The target is an ATP/GTP-binding protein from Streptomyces.

Target sequence: MPMWMRAEPSPSTFGPVSASASAGAVTVTATARVTSVRWDMGDGTTVTCAGPGTRYTPDRGKSMSPDCGHRYTRVSDVGPDERYKGKATSTWTVGWEVPALGDSGTLTETRETPFTVRVVEVQVVNVAP

Starting binder: QEEEEVAKIRKKAAKEAKKRARESGGVAIAVIVIIRNKNGNLSIQTRFYTFPSSSSGSSVSLTSNLFRIPDPFGITVYIAIIDAKVD

Predicted structure:
Amino acid sequence: MPMWMRAEPSPSTFGPVSASASAGAVTVTATARVTSVRWDMGDGTTVTCAGPGTRYTPDRGKSMSPDCGHRYTRVSDVGPDERYKGKATSTWTVGWEVPALGDSGTLTETRETPFTVRVVEVQVVNVAP
Amino acid sequence: QEEEEVAKIRKKAAKEAKKRARESGGVAIAVIVIIRNKNGNLSIQTRFYTFPSSSSGSSVSLTSNLFRIPDPFGITVYIAIIDAKVD
Repeated sequence: MPMWMRAEPSPSTFGPVSASASAGAVTVTATARVTSVRWDMGDGTTVTCAGPGTRYTPDRGKSMSPDCGHRYTRVSDVGPDERYKGKATSTWTVGWEVPALGDSGTLTETRETPFTVRVVEVQVVNVAP
Repeated sequence: QEEEEVAKIRKKAAKEAKKRARESGGVAIAVIVIIRNKNGNLSIQTRFYTFPSSSSGSSVSLTSNLFRIPDPFGITVYIAIIDAKVD
């Protein structure tokens, strides 16, 4: 059944967040944001989403997510607690630039959040990174 | 603690910037961007820039800002800029 993955976005959990520092006429500005989320769904499938996902509402019925979804094809009867065990991995990208010197760079880092899903019918699961 | 580690990184970069300013006979700028990696250690990117100076000055100027995104859901980023001048 279709599942809609969503990470509840805010500036502190998804960005963008910027700050600057200066010395004389030279300013560096850095901006941090989540640029992708990789969902390991616990059934051998990995889904990569470019954004936080769309919130499921009951009027959506059994439709697929428009931007971040997965269809489980089996009930989750593996393991002792009958749940798929998954993981959401956010990639944070920090872009920095120094306009006065015509220079820039990036750094990336990841954060992981585990989740579980019981599949007996369509469920909406939201895991914040 | 993390702020002590960041302070050591800034101090080391200030010494290097001052050295580069002396070697070039002018001004050196260091830009430092630091993030905490998933293992809890710091990952660092540092760039140095040198400029000739037409006026003399004696100082090392340090300007830095830090910003943080709350750790449970985000990433901690520190930025600093260091301005070093020759005598």

All structures and effects on binding described here come from computation, not experiment.

## Trial 1

What does D71L do in the binder's third strand? The variant is predicted to bind worse than the starting design, which stays the parent. Binder D71 has no stable target contact, and the leucine variant cannot be placed reliably, so contacts do not explain the loss.

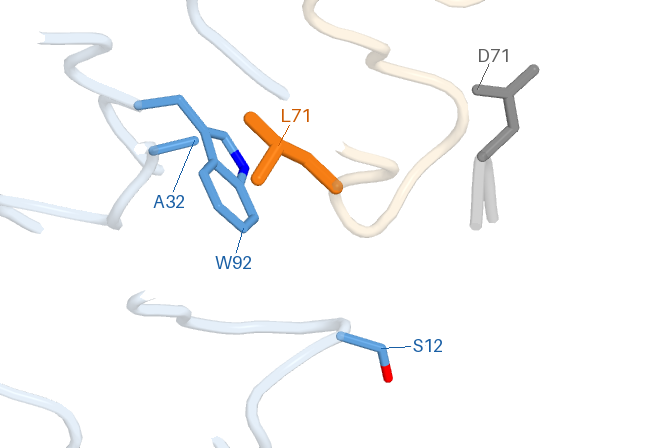
D71L overlaid on the parent's pose near target S12, A32 and W92, with the old side chain gray, the new orange and target residues blue. In every panel, a dashed line is a polar contact in that particular model; the discussion ignores those that don't recur across predictions.

## Trial 2

How does F67A fare in the same strand? This swap is expected to enhance affinity, and the variant becomes the parent. Binder F67 only grazes target A19, whereas A67 rests against target A21, and binder I69 gains target S18 and A30. A small side chain probably lets the strands settle closer.

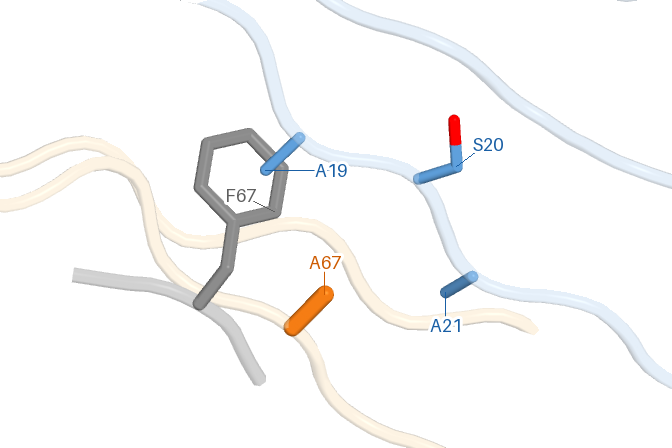
F67A, with the old binder overlaid on the new pose, beside target A19, S20 and A21.

## Trial 3

What follows from I35K+R47V+I79L, spread over three strands? The design is predicted to bind worse. Binder K35 gains a salt bridge to target E109, and L79 adds target S20 and T29. However, V47 gives up the arginine's packing against target W96 and its salt bridge to target D103, which may outweigh those gains.

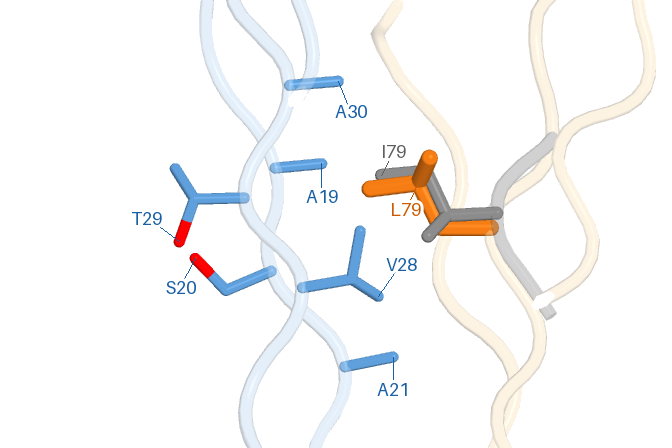
I79L among target A19, S20, V28, T29 and A30.

## Trial 4

What about Q45M+A67L, in the second and third strands? The pair is expected to reduce affinity sharply. Binder M45 lacks the glutamine's hydrogen bonds to target W96 and the T106 backbone. Binder L67 meets target A19 instead of A21, and binder I69 loses target S18 and A30. Either swap could be responsible.

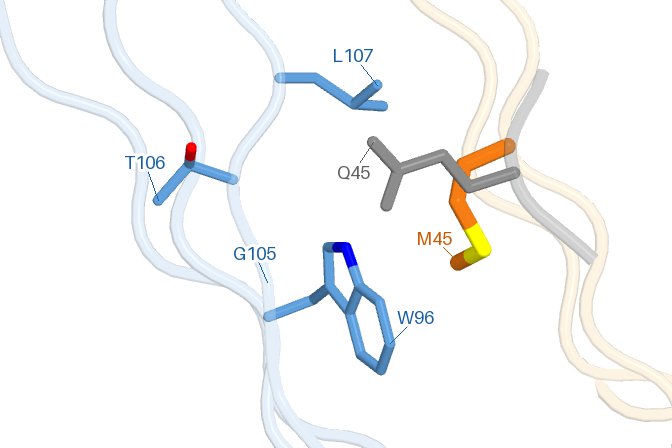
Q45M beside target W96, T106 and L107.

## Trial 5

How does Q45M+L66F compare with the parent? Predicted affinity hardly moves, so neither swap is kept. Binder M45 again loses the hydrogen bonds, while third-strand position 66 only brushes target A21 with either residue. This suggests that bulk at binder position 67 is the larger problem in trial 4.

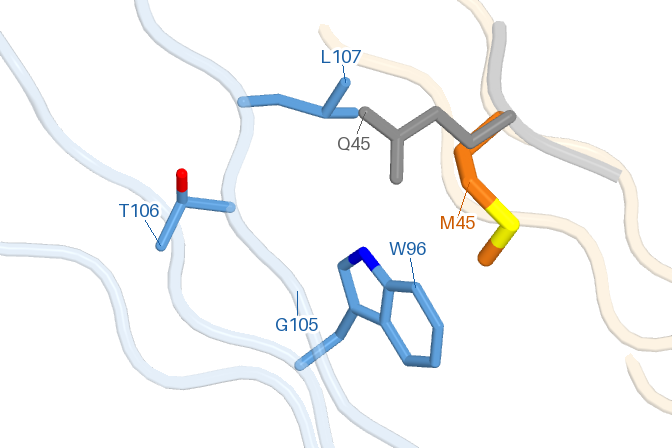
Q45M with target W96, G105, T106 and L107.

## Trial 6

What happens with S43P+I69Q? This variant is predicted to bind far worse, and no reliable complex emerges. In the parent, S43 skims target L107, and I69 nestles among target V17, S18, A19 and A30. Proline may disrupt the second strand, and glutamine may suit that largely nonpolar patch poorly.

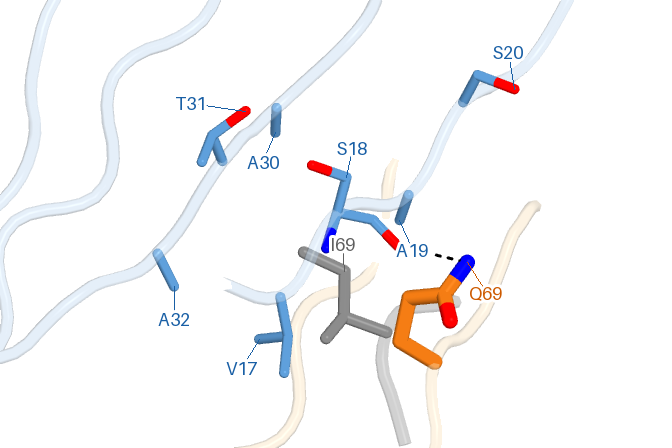
I69Q near target V17, S18, A19 and A30.

## Trial 7

Does R68E+I75K change binding? Little change is predicted, and the parent stays. Binder position 68 hardly reaches target A19 either way. In the fourth strand, K75 loses the isoleucine's packing with target W92 and E109 and brings a positive charge near target R111. The contacts do not explain why this is tolerated.

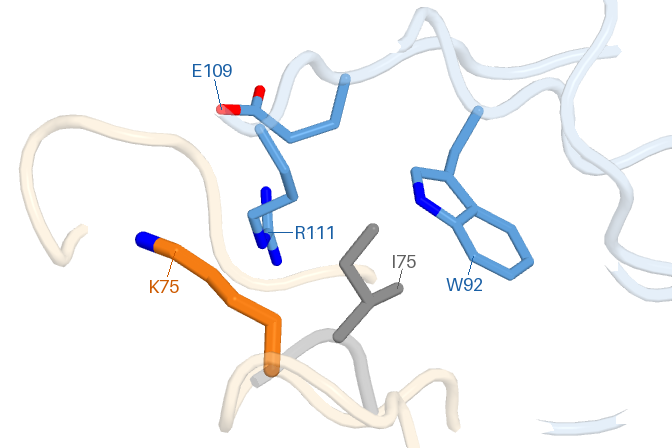
I75K beside target W92, E109 and R111.

## Trial 8

What does D71L+I75V bring? The pair is expected to enhance affinity, and both swaps enter the parent. Binder L71 now lies against target A32 and W92, a nonpolar surface suited to leucine, while the smaller V75 keeps only target E109. Since D71L alone fares worse in trial 1, its value seems to depend on context, perhaps room left by V75 or the earlier F67A.

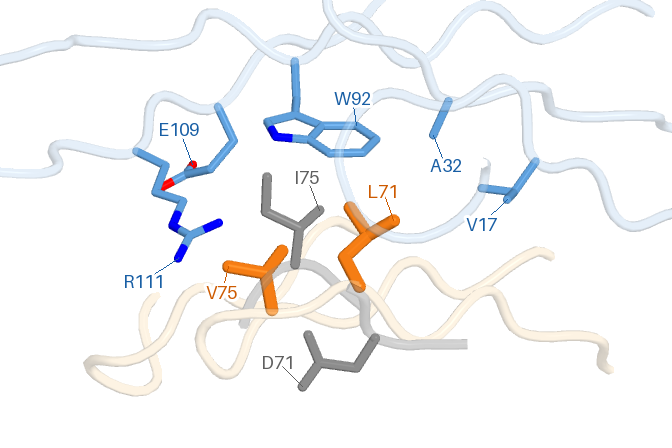
D71L and I75V among target A32, W92, E109 and R111.

## Trial 9

Where does V33A+N37D+F73E lead? Expected affinity stays about level, and the parent is retained. In the binder's first strand, A33 loses target L107, and D37 puts a negative charge near target E109. Binder loop residue E73 forms a salt bridge with target R111, possibly offsetting those costs.

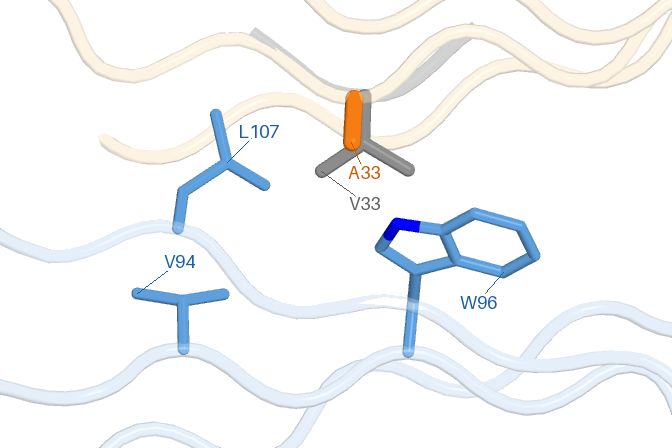
V33A facing target V94, W96 and L107.

## Trial 10

What is the effect of Y49F+P72S? Much worse binding is predicted, with no dependable placement on the target. The parent's Y49 touches target L101 and hydrogen-bonds to target D103, while its P72 leans on target S12. Losing the tyrosine hydroxyl or the proline's rigidity could matter, but the trial cannot separate them.

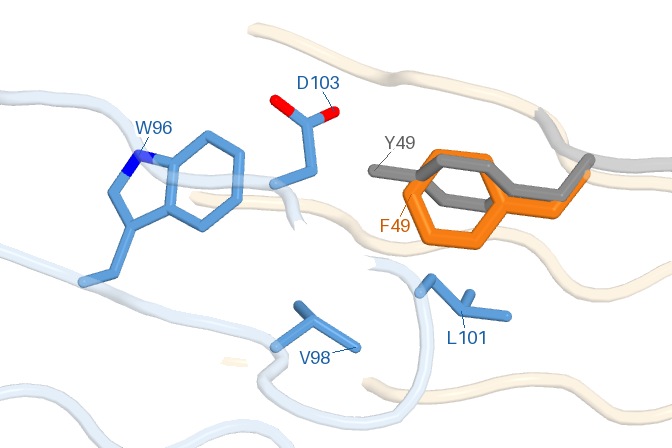
Y49F overlaid on the parent's pose near target W96, V98, L101 and D103.

## Trial 11

How does Q45N+F73D+I82A perform? These swaps are expected to reduce affinity greatly. The shorter binder N45 loses the hydrogen bonds to target W96 and T106. Binder D73 gives up target W92 and touches target R111 without a salt bridge, while position 82 has little contact to lose. No single swap can be blamed.

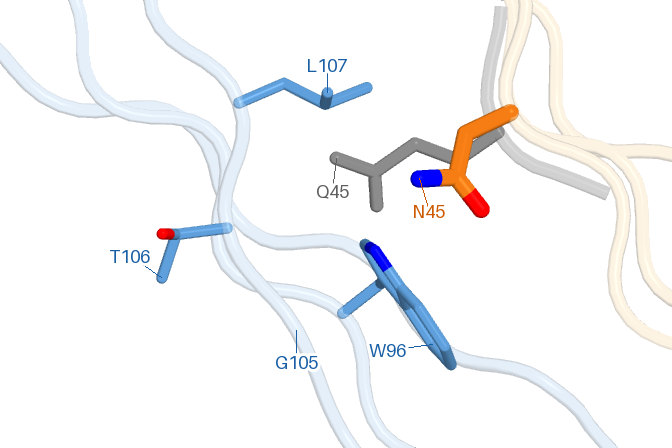
Q45N beside target W96, T106 and L107.

## Trial 12

What comes of S43K+F73D+D83Q? The design is predicted to bind better and becomes the parent. Where serine made little contact, binder K43 hydrogen-bonds to the target's T108 backbone and forms a salt bridge with target E109. Binder D73 now bridges to target R111, while Q83 eases away from target A23. Complementary charges plausibly drive the gain, though no swap is tested alone.

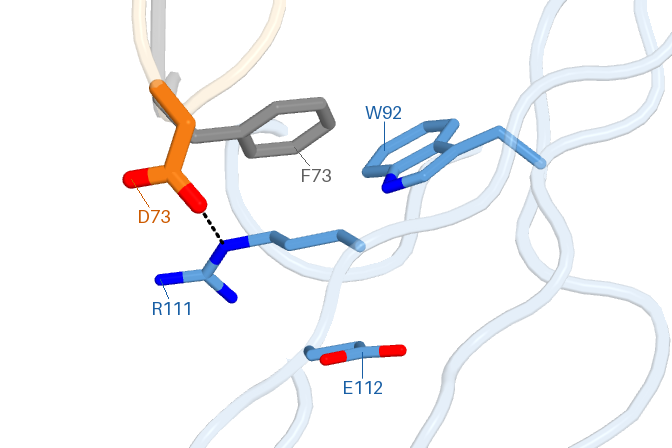
F73D near target W92, R111 and E112.

## Trial 13

Does V33L+F51I shift affinity? The prediction is essentially unchanged, so the parent stands. Binder L33 covers target W96 and L107 as valine does, while I51 loses the phenylalanine's contact with target L101. That second-strand contact may be dispensable.

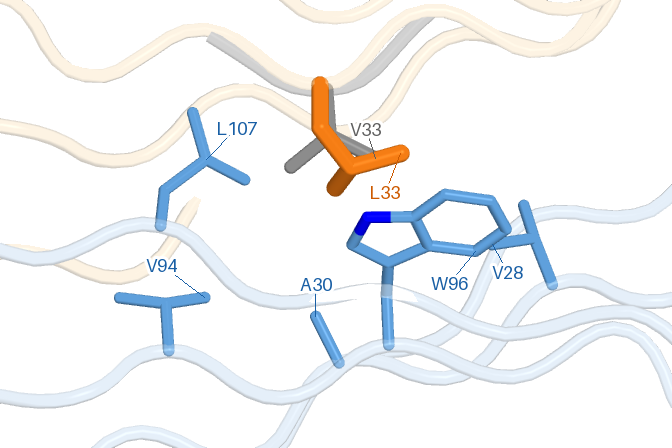
V33L among target V28, V94, W96 and L107.

## Trial 14

What does I35V do alone? It is predicted to bind about as well as the parent and is not kept. The shorter binder side chain loses target V94 and T108 but retains L107 and E109, which appears to be enough.

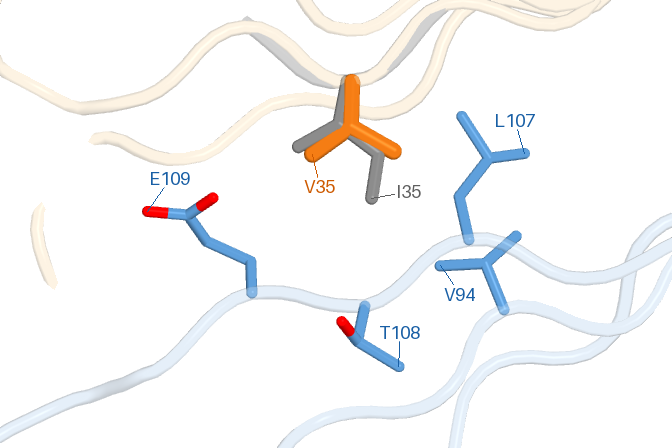
I35V facing target V94, L107, T108 and E109.

## Trial 15

And Q45N by itself? No real change in affinity is expected, and glutamine stays. Binder N45 loses the bond to the target's T106 backbone but here still hydrogen-bonds to target W96 and touches L107. The large loss in trial 11 therefore probably involves the accompanying swaps or the different parent.

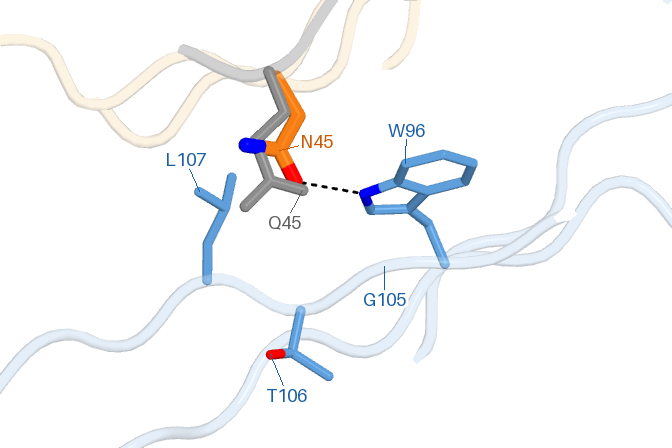
Q45N with target W96, G105, T106 and L107.

## Trial 16

How does K43Y+L71D+I79Q turn out? A steep fall in affinity is predicted. Binder Y43 loses the lysine's bonds to target T108 and E109, and D71 abandons target A32 and W92. Binder Q79 gains a hydrogen bond to the target's A19 backbone but sets a polar group beside target V28 and A30. All three may contribute.

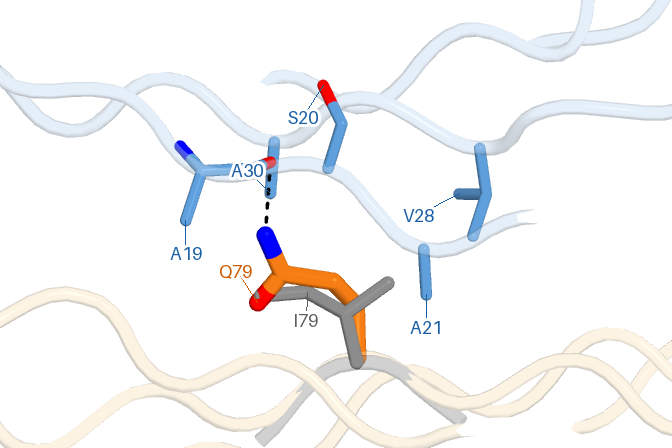
I79Q near target A19, V28 and A30.

## Trial 17

What results from P72Y+I81T? Predicted binding is much the same, and the parent remains. Binder Y72 and T81 add hydrogen bonds to the target backbone at T110 and S22, respectively. However, T81 loses the isoleucine's packing with target V26 and V28, so gains and losses may cancel.

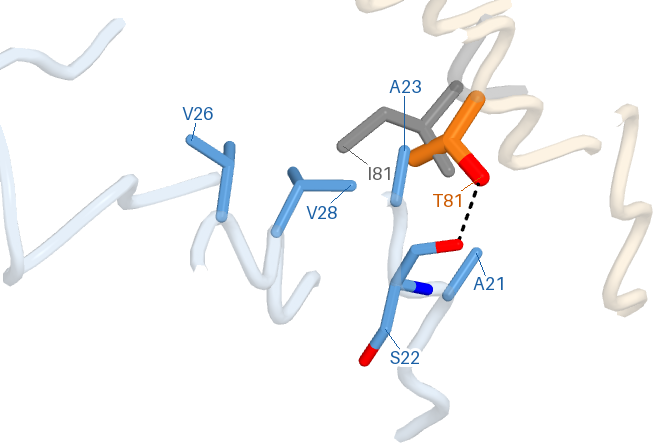
I81T beside target A21, S22, A23, V26 and V28.

## The final design

The best design comes from trial 12. It carries S43K+F67A+D71L+F73D+I75V+D83Q and is predicted to bind far better than the start, with a confidently modelled interface.

Final binder: QEEEEVAKIRKKAAKEAKKRARESGGVAIAVIVIIRNKNGNLKIQTRFYTFPSSSSGSSVSLTSNLARIPLPDGVTVYIAIIQAKVD

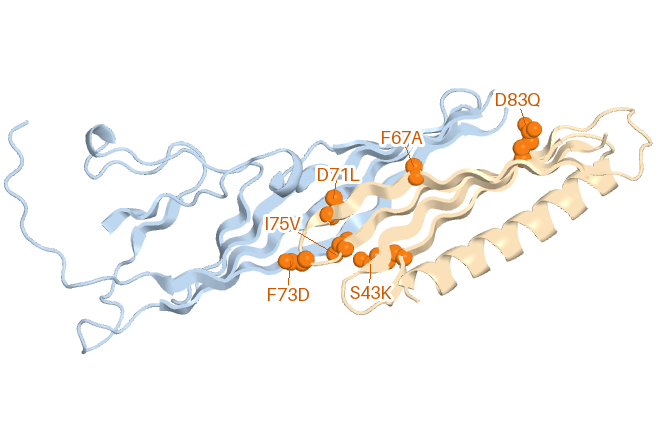
The final complex, with the target pale blue, the binder pale orange and side chains that differ from the start as orange spheres.

## What this target wants

The predictions favor a broad nonpolar face across the binder's strands. Binder V31, V33, I35 and V77 cover the target surface around V94, W96, V98 and L107, while binder I69, I79 and I81 cover target V17 through A23, V28 and A30. Position 67 does best with a small alanine. Leucine at 71 suits target A32 and W92 when accompanied by binder A67 and V75.

Around that face, the predictions favor complementary charges: binder K43 with target E109, binder R47 with target D103, and binder D73 with target R111. Binder Q45 and Y49 add hydrogen bonds, although position 45 can tolerate asparagine or methionine. Modest nonpolar changes at binder positions 33 and 35 also appear acceptable.

The predictions argue against bulk at binder position 67, proline at 43, polar residues at 69 or 79, and removing the R47 charge or Y49 hydroxyl. Most of these cautions come from combined swaps, so each one's share remains uncertain.